The target, a sensor of an ECF-type sigma factor from Chitinophagaceae: MTKKLLFISLFLLSVFFGTAQPGKVNKTEAIRIAFITRQLNLTPQESQKFWPVYNVYIDELKQVRKSHDEVDDEILFEETILQVRKKYRVEFKKILADDGRVNRTFTVERSFREMLRKELENRKKARQQANRYQ

The starting binder, a nanobody of 118 residues: QVQLQESGGGLVQAGGSLRLSCAASGTILSNSMVGWYRQAPGKERELVAGITISGVKRYADSVKSRFTISRDNAKNTVYLQMNSLKPEDTAVYYCAAFPVSRDSPSYWGQGTQVTVSS

Folding the sequences together gives this model.
């Protein structure tokens, strides 16, 4: 068995199944990344290390919530979220080395959701005003 | 349909030990948060133990220090080691997997009976 044949197969599968899907989901995610990068004042070097770790952290929180939807135990849920956050506080400290920015990693999703909510409300008000002049 | 398969249940005397296994094909368990749940007759289902993708473990207070959850990603298997078993641990035990993707369903096993005699 040759490693060259195995690598060629994996490379072709990777290229063949890799697709770019432009759209609203990609644009919203780009806006989220830009917002959080700015809020945390990430350098380019920090961003390359931070984002893979941060995305796994967010995925874990989503999975804890999904499991909570199946069996309602609010205290155990909150304890689990806290333990995930404590684990990732250590990981974020290795990348950022600044306790202030590490602390802000735990609030930036709320800040982004608030920014997005305000933007949607502003668009709704602008549409309602345009309809009144028609 | 992907199915989780529990094994290792049975009848054991109080103070004894059992090890439950939860297996699935592919990588579903290694890419999911996994929980062990139990339901006794006439009671609501409760979380017993959970393990996240990164290995964060949580236990119900009633089993803390007696039960240990673990994951073997190479075997795509999750374990629940149950020590110092008590009659109140008698229940059907289920494993469940909660995949990363929001659009993926949660997966449940059929359950395995654990009976602890006094």
């Amino acid at each position: 068995m040759t490693k060259k044949l195995l690598f060629i197969s994996l490379f072709l599968l990777s290229v063949f199944f890799g697709t770019a899907q432009p759209g609203k989901v990609n644009k919203t995610e780009a806006i989220r990344i830009a917002f959080i990068t700015r809020q945390l004042n990430l350098t380019p070097q920090e961003s390359q290390k931070f984002w893979p770790v941060y995305n796994v952290y967010i995925d874990e929180l989503k999975q804890v919530r999904k499991s909570h939807d199946e069996v309602d135990d609010e205290i155990l849920f909150e304890e689990t979220i806290l333990q995930v956050r404590k684990k990732y506080r250590v990981e974020f400290k290795k990348i950022l080395a600044d306790d202030g920015r590490v602390n802000r990693t735990f609030t930036v999703e709320r800040s982004f959701r608030e920014m997005l909510r305000k933007e949607l409300e502003n668009r709704k008000k602008a549409r309602q005003q345009a309809n009144r002049y028609q | 349909q992907v199915q989780l398969q529990e094994s290792g249940g049975g009848l054991v005397q109080a103070g004894g030990s059992l090890r439950l296994s939860c297996a699935a094909s592919g990588t579903i368990l290694s890419n999911s948060m996994v929980g062990w749940y139990r339901q006794a007759p006439g009671k609501e289902r409760e979380l017993v133990a959970g393990i996240t993708i990164s290995g964060v473990k949580r236990y119900a207070d009633s089993v803390k220090s007696r039960f240990t959850i673990s994951r073997d990603n190479a075997k795509n298997t999750v374990y629940l080691q149950m020590n110092s078993l008590k009659p109140e641990d008698t229940a059907v035990y289920y494993c469940a997997a909660f995949p990363v993707s929001r659009d993926s369903p949660s997966y449940w096993g059929q359950g395995t009976q654990v009976t602890v005699s006094s």

Residues are numbered sequentially along each chain, without an antibody numbering scheme. The site is mostly helical and spans target residues Asp59 to Tyr88. The binder's CDR2 loop meets Glu60 and the stretch from Leu76 to Lys87, CDR1 and CDR3 lie around Gln63 to Ser67, and framework residues reach Glu70, Val71 and Leu76.

All structures here are predicted, and each effect on binding is judged from a model's score for the interface, with nothing measured. Every mutant changes one binder residue in the best design so far, called the reference.

Isoleucine 53, in CDR2, packs against the target's Gln63. What happens on changing it to proline?

Result: Predicted binding is stronger, and this mutant becomes the reference. Pro53 touches both Gln63 and Glu60. Elsewhere, binder Tyr37 gains a hydrogen bond to Ser67, and binder Arg45 a salt bridge with Glu70. Proline restricts the backbone, so it may hold the loop in a shape that suits the site.

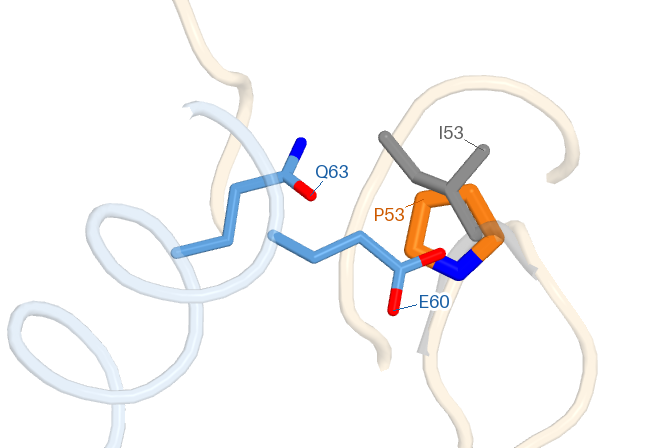
Isoleucine 53 to proline beside Glu60 and Gln63, with the old side chain gray, the new one orange and target residues blue. These views use one predicted model apiece and draw its polar contacts as dashes; a bond that most other predictions lack is treated as absent in the text.

Next door, Ser54 hydrogen-bonds to the target's Glu60, makes backbone hydrogen bonds to Glu60 and Lys87, and rests against Lys87. How does serine 54 to isoleucine fare?

Result: It scores far below the reference, and the model cannot place the binder reliably. Isoleucine has no hydroxyl to offer Glu60, and its branched bulk probably crowds this polar spot.

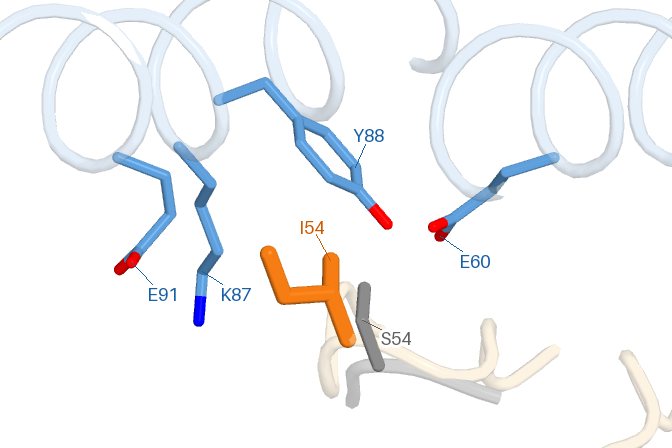
Serine 54 to isoleucine, with target Glu60, Lys87, Tyr88 and Glu91.

Binder Val56, also in CDR2, lies against the target's Gln83, Val84 and Lys87. What does valine 56 to serine do?

Result: Predicted binding is much weaker, with no dependable pose. Val84 and the carbon-rich stems of Gln83 and Lys87 offer a nonpolar surface, which a small, polar serine probably covers poorly.

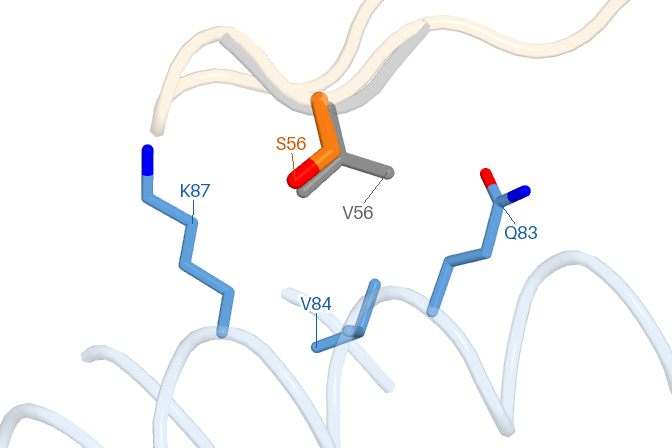
Valine 56 to serine, overlaid on the earlier pose, with target Gln83, Val84 and Lys87.

Gly55 of CDR2 makes no consistent contact with the target. What follows from glycine 55 to leucine?

Result: The mutant scores below the reference. Leu55 only grazes the target's Lys87. Glycine can adopt backbone angles that strain other residues, and the turn between binder Ser54 and Val56 may rely on that freedom.

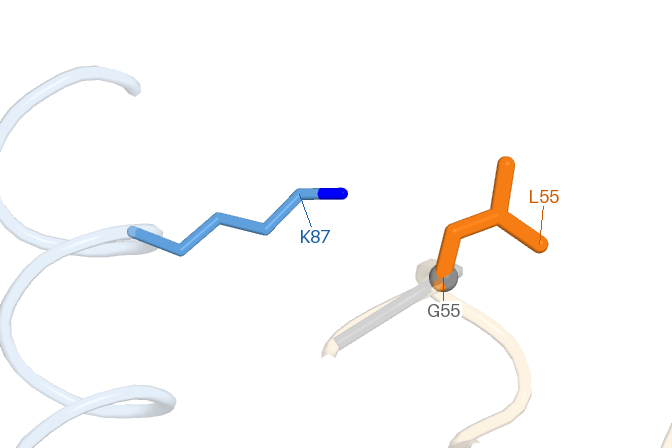
Glycine 55 to leucine, near target Lys87.

In CDR3, Phe98 packs against the target's Lys66, Ser67 and Glu70, while its backbone hydrogen-bonds to Gln63. How does phenylalanine 98 to isoleucine compare?

Result: The score falls far below the reference, and no convincing complex emerges. Both side chains are hydrophobic, so shape is the likely difference: a flat ring can spread along the helix where a shorter, branched chain cannot.

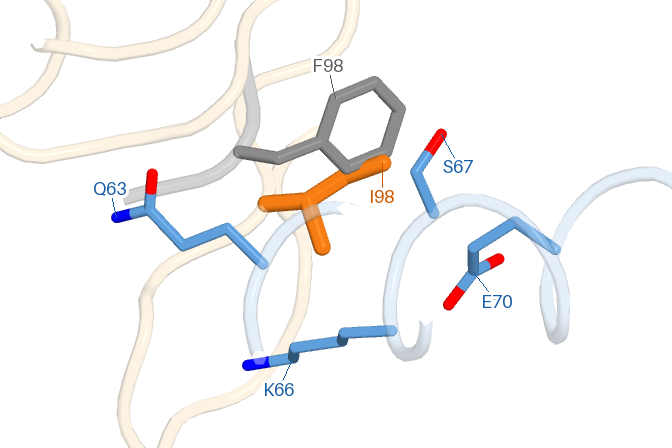
Phenylalanine 98 to isoleucine, with target Gln63, Lys66, Ser67 and Glu70.

Pro105, further along CDR3, has no regular partner on the target. What is the effect of proline 105 to arginine?

Result: This mutant scores above the reference and replaces it. Arg105 has no regular partner either. Binder Thr52 now packs against Glu60, while binder Ser101 loses its backbone hydrogen bond to Lys66. These shifts do not clearly explain the gain, which might come from a change in loop shape or overall charge.

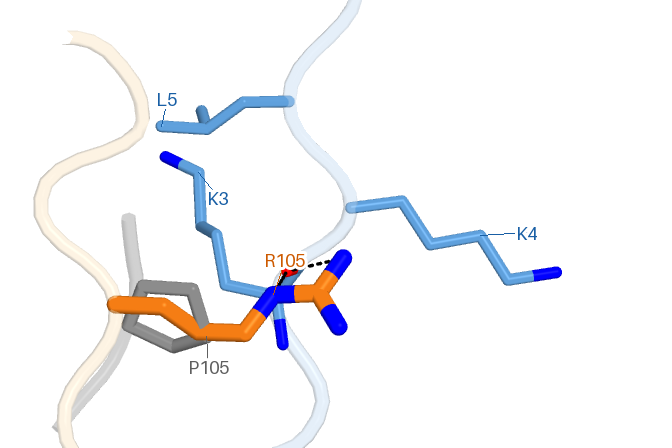
Proline 105 to arginine, with the old binder overlaid on the new pose and target Lys3, Lys4 and Leu5 drawn.

Met33, in CDR1, sits against the target's Gln63, Val64 and Ser67. What comes of methionine 33 to leucine?

Result: Predicted binding is weaker, and the binder docks differently, with Leu33 against Val71 and Leu76. Methionine's flexible, unbranched chain may fit the original spot in a way that leucine cannot copy.

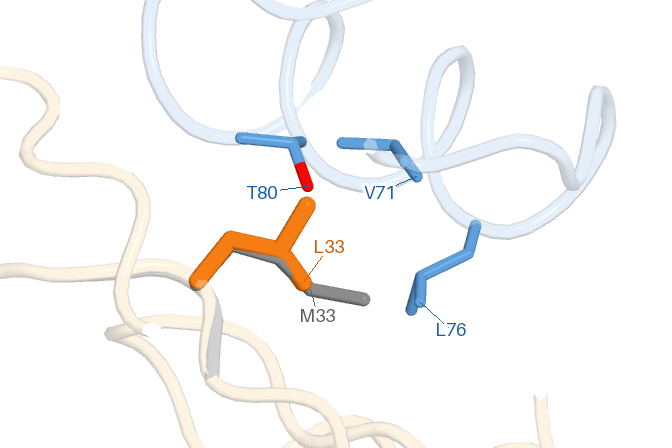
Methionine 33 to leucine, with the old binder overlaid on the new pose and target Val71, Leu76 and Thr80 drawn.

Its CDR1 neighbor Ser32 only brushes the target's Gln63. How does serine 32 to alanine score?

Result: About level with the reference, which stays in place. Ala32 brushes Gln63 just as lightly, suggesting that the hydroxyl contributes little.

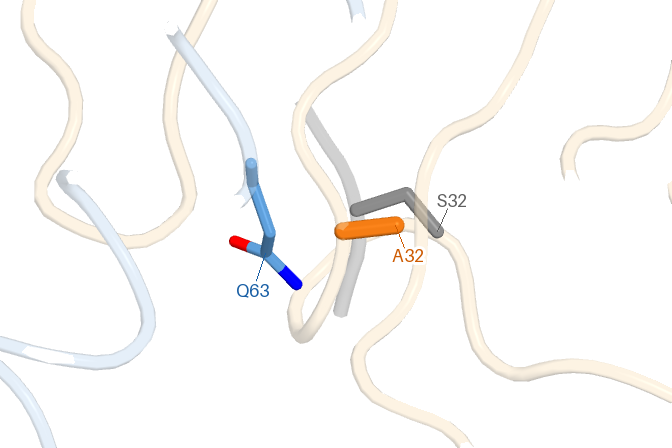
Serine 32 to alanine, beside target Gln63.

Ser104 of CDR3 is now only in marginal contact with the target's Lys66. What does serine 104 to tyrosine bring?

Result: Predicted binding is essentially unchanged, and the mutation is not kept. Tyr104 makes the same faint contact, so there seems to be room for a ring but little for it to grip.

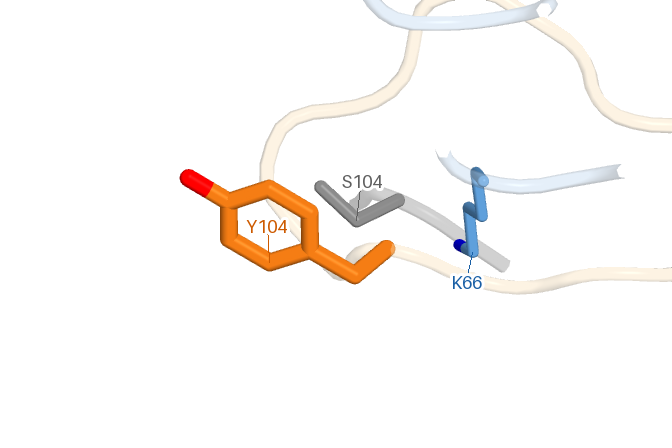
Serine 104 to tyrosine, with the old binder overlaid on the new pose and target Lys66 drawn.

In the current reference, binder Ser54 retains its hydrogen bonds to Glu60 and Lys87 and packs against both Lys87 and Tyr88. What about serine 54 to tyrosine?

Result: The mutant scores far below the reference, and its placement is uncertain. Tyrosine has a hydroxyl, but carries it at the end of a large ring, probably too far out to stand in for serine's. As with isoleucine, crowding is likely.

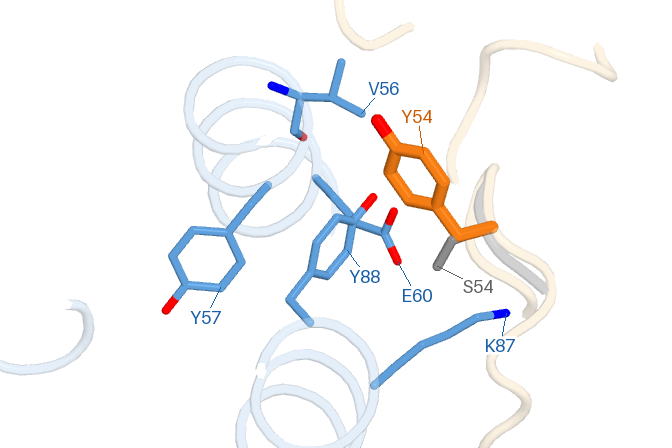
Serine 54 to tyrosine, overlaid on the earlier pose, with the target's Val56, Tyr57, Glu60, Lys87 and Tyr88.

Val100, in CDR3, packs against the target's Asp59 and Gln63. How does the interface respond to valine 100 to aspartate?

Result: Predicted binding is stronger, making this the new reference. Asp100 lies against Asp59, although two negative charges would normally repel. Binder Pro99 gains a backbone hydrogen bond to Gln63, and binder Ser101 a hydrogen bond to Asp59, while Met33 loses touch with Val64 and Tyr37 gives up a hydrogen bond to Ser67. The benefit may come from the neighboring CDR3 residues settling into place, since the charge pairing cannot account for it.

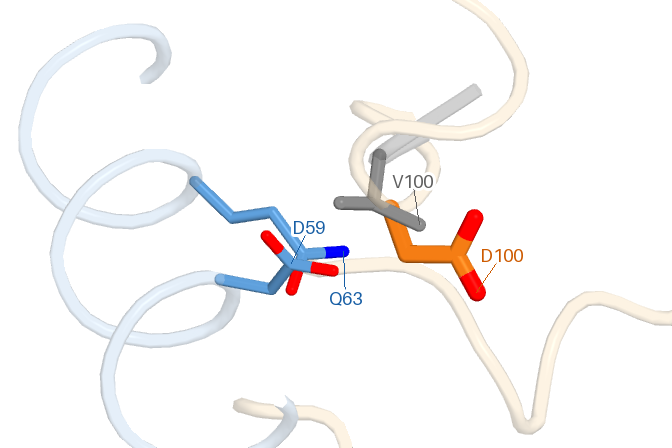
Valine 100 to aspartate, with target Asp59 and Gln63.

Asn31 of CDR1 hydrogen-bonds through its backbone to the target's Gln63. Where does asparagine 31 to threonine leave the design?

Result: It scores about the same, so the reference stands. Thr31 makes the same backbone bond, which probably explains why the side chain matters little.

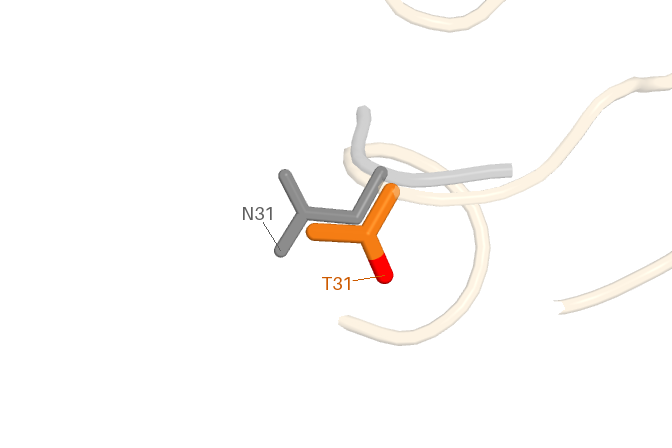
Asparagine 31 to threonine, with no target residue near enough to draw.

Binder Val56 still packs against Gln83, Val84 and Lys87. What does valine 56 to serine do now that the reference carries Arg105 and Asp100?

Result: Again predicted binding is much weaker. This time there is a pose to inspect, and Ser56 merely skims Glu60, Gln83, Val84 and Lys87. Binder Tyr37, Arg58 and Pro99 gain contacts with Ser67, Glu79 and Lys66 respectively, while binder Arg45 loses its hydrogen bond to the Glu70 backbone. The gains apparently cannot make up for valine's close packing.

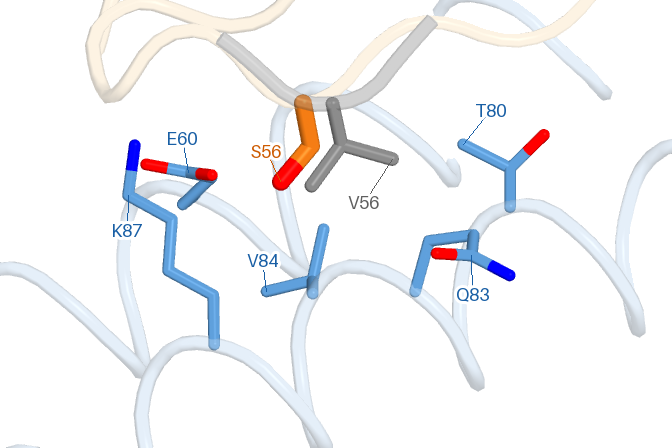
Valine 56 to serine, with target Glu60, Thr80, Gln83, Val84 and Lys87.

Val34, in CDR1, makes no lasting contact with the target. What is the outcome of valine 34 to threonine?

Result: The two designs score about alike, and valine stays. Thr34 also remains clear of the target, and its similar shape presumably leaves the loop undisturbed.

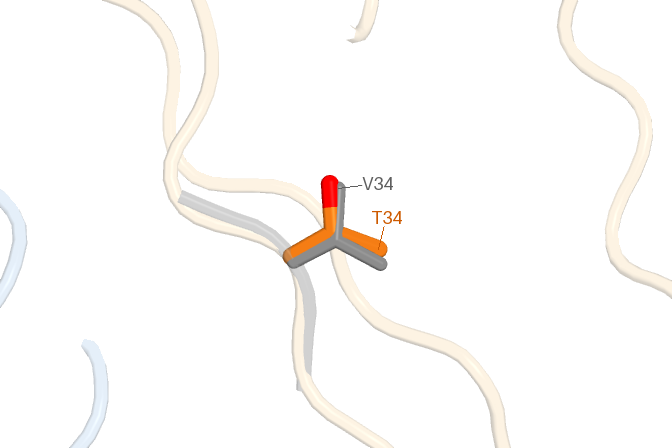
Valine 34 to threonine, with no target residue within drawing range.

Binder Ser54 continues to hydrogen-bond with Glu60 and Lys87 and to pack against Lys87 and Tyr88. How does serine 54 to glycine turn out?

Result: It scores below the reference, though the drop is smaller than with isoleucine or tyrosine. Gly54 keeps only the backbone hydrogen bond to Glu60, and binder Pro99 adds one to Lys66. Together, the variants suggest that losing serine's hydroxyl is costly here and that adding bulk costs more.

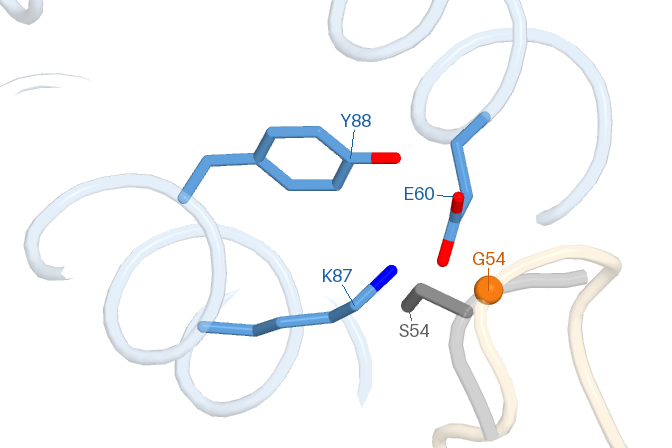
Serine 54 to glycine, with target Glu60, Lys87 and Tyr88.

Pro99 of CDR3 makes a backbone hydrogen bond to the target's Gln63. What happens with proline 99 to glycine?

Result: Predicted binding hardly moves, and the reference is retained. Gly99 preserves the bond, so this contact does not appear to need proline's rigidity.

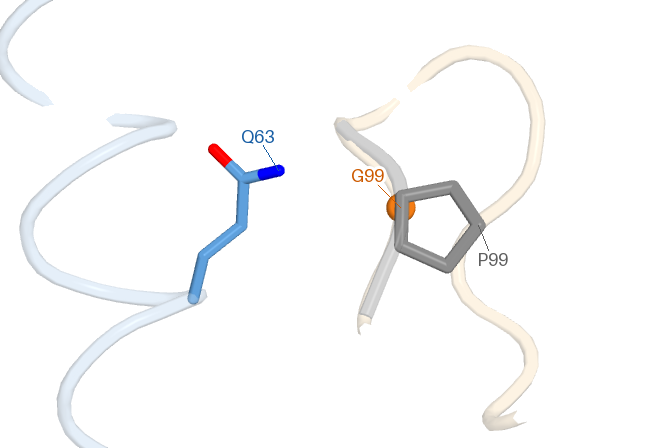
Proline 99 to glycine, beside target Gln63.

The best design overall combines isoleucine 53 to proline, proline 105 to arginine and valine 100 to aspartate. It scores far above the starting nanobody, and its interface is predicted with confidence.

Its sequence: QVQLQESGGGLVQAGGSLRLSCAASGTILSNSMVGWYRQAPGKERELVAGITPSGVKRYADSVKSRFTISRDNAKNTVYLQMNSLKPEDTAVYYCAAFPDSRDSRSYWGQGTQVTVSS

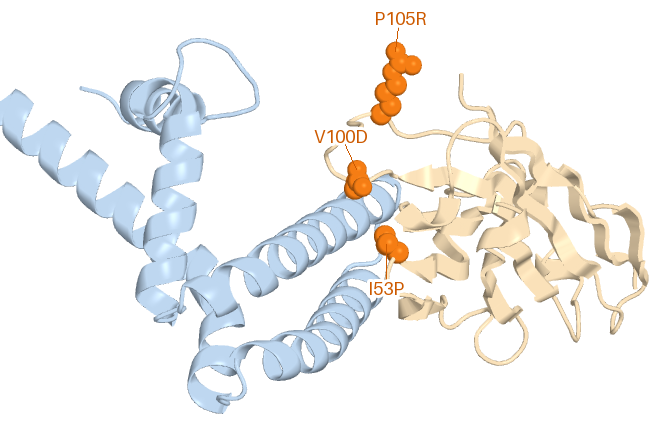
The final complex, with the target pale blue, the binder pale orange and the side chains that differ from the start as orange spheres.

For this target, the predictions favor a closely fitted CDR2: proline at 53 against Glu60 and Gln63, serine at 54 to hydrogen-bond with Glu60, glycine at 55, and a nonpolar valine at 56 on Gln83, Val84 and Lys87. Along the target's Gln63 to Glu70 stretch, they favor a flexible methionine at binder position 33 and an aromatic ring at 98. The binder's Arg45 and Arg58 form salt bridges with Glu70 and Glu79, and its Tyr37, Leu47 and Trp108 add framework packing, though none of these is tested by mutation.

Aspartate at 100 and arginine at 105 are also favored, for reasons that seem indirect, while binder positions 31, 32, 34, 99 and 104 accept the substitutions tried with little predicted effect. The changes to avoid, by these calculations, are enlarging or removing the side chain at 54, putting a small polar residue at 56, and placing a branched aliphatic residue at 33, 55 or 98.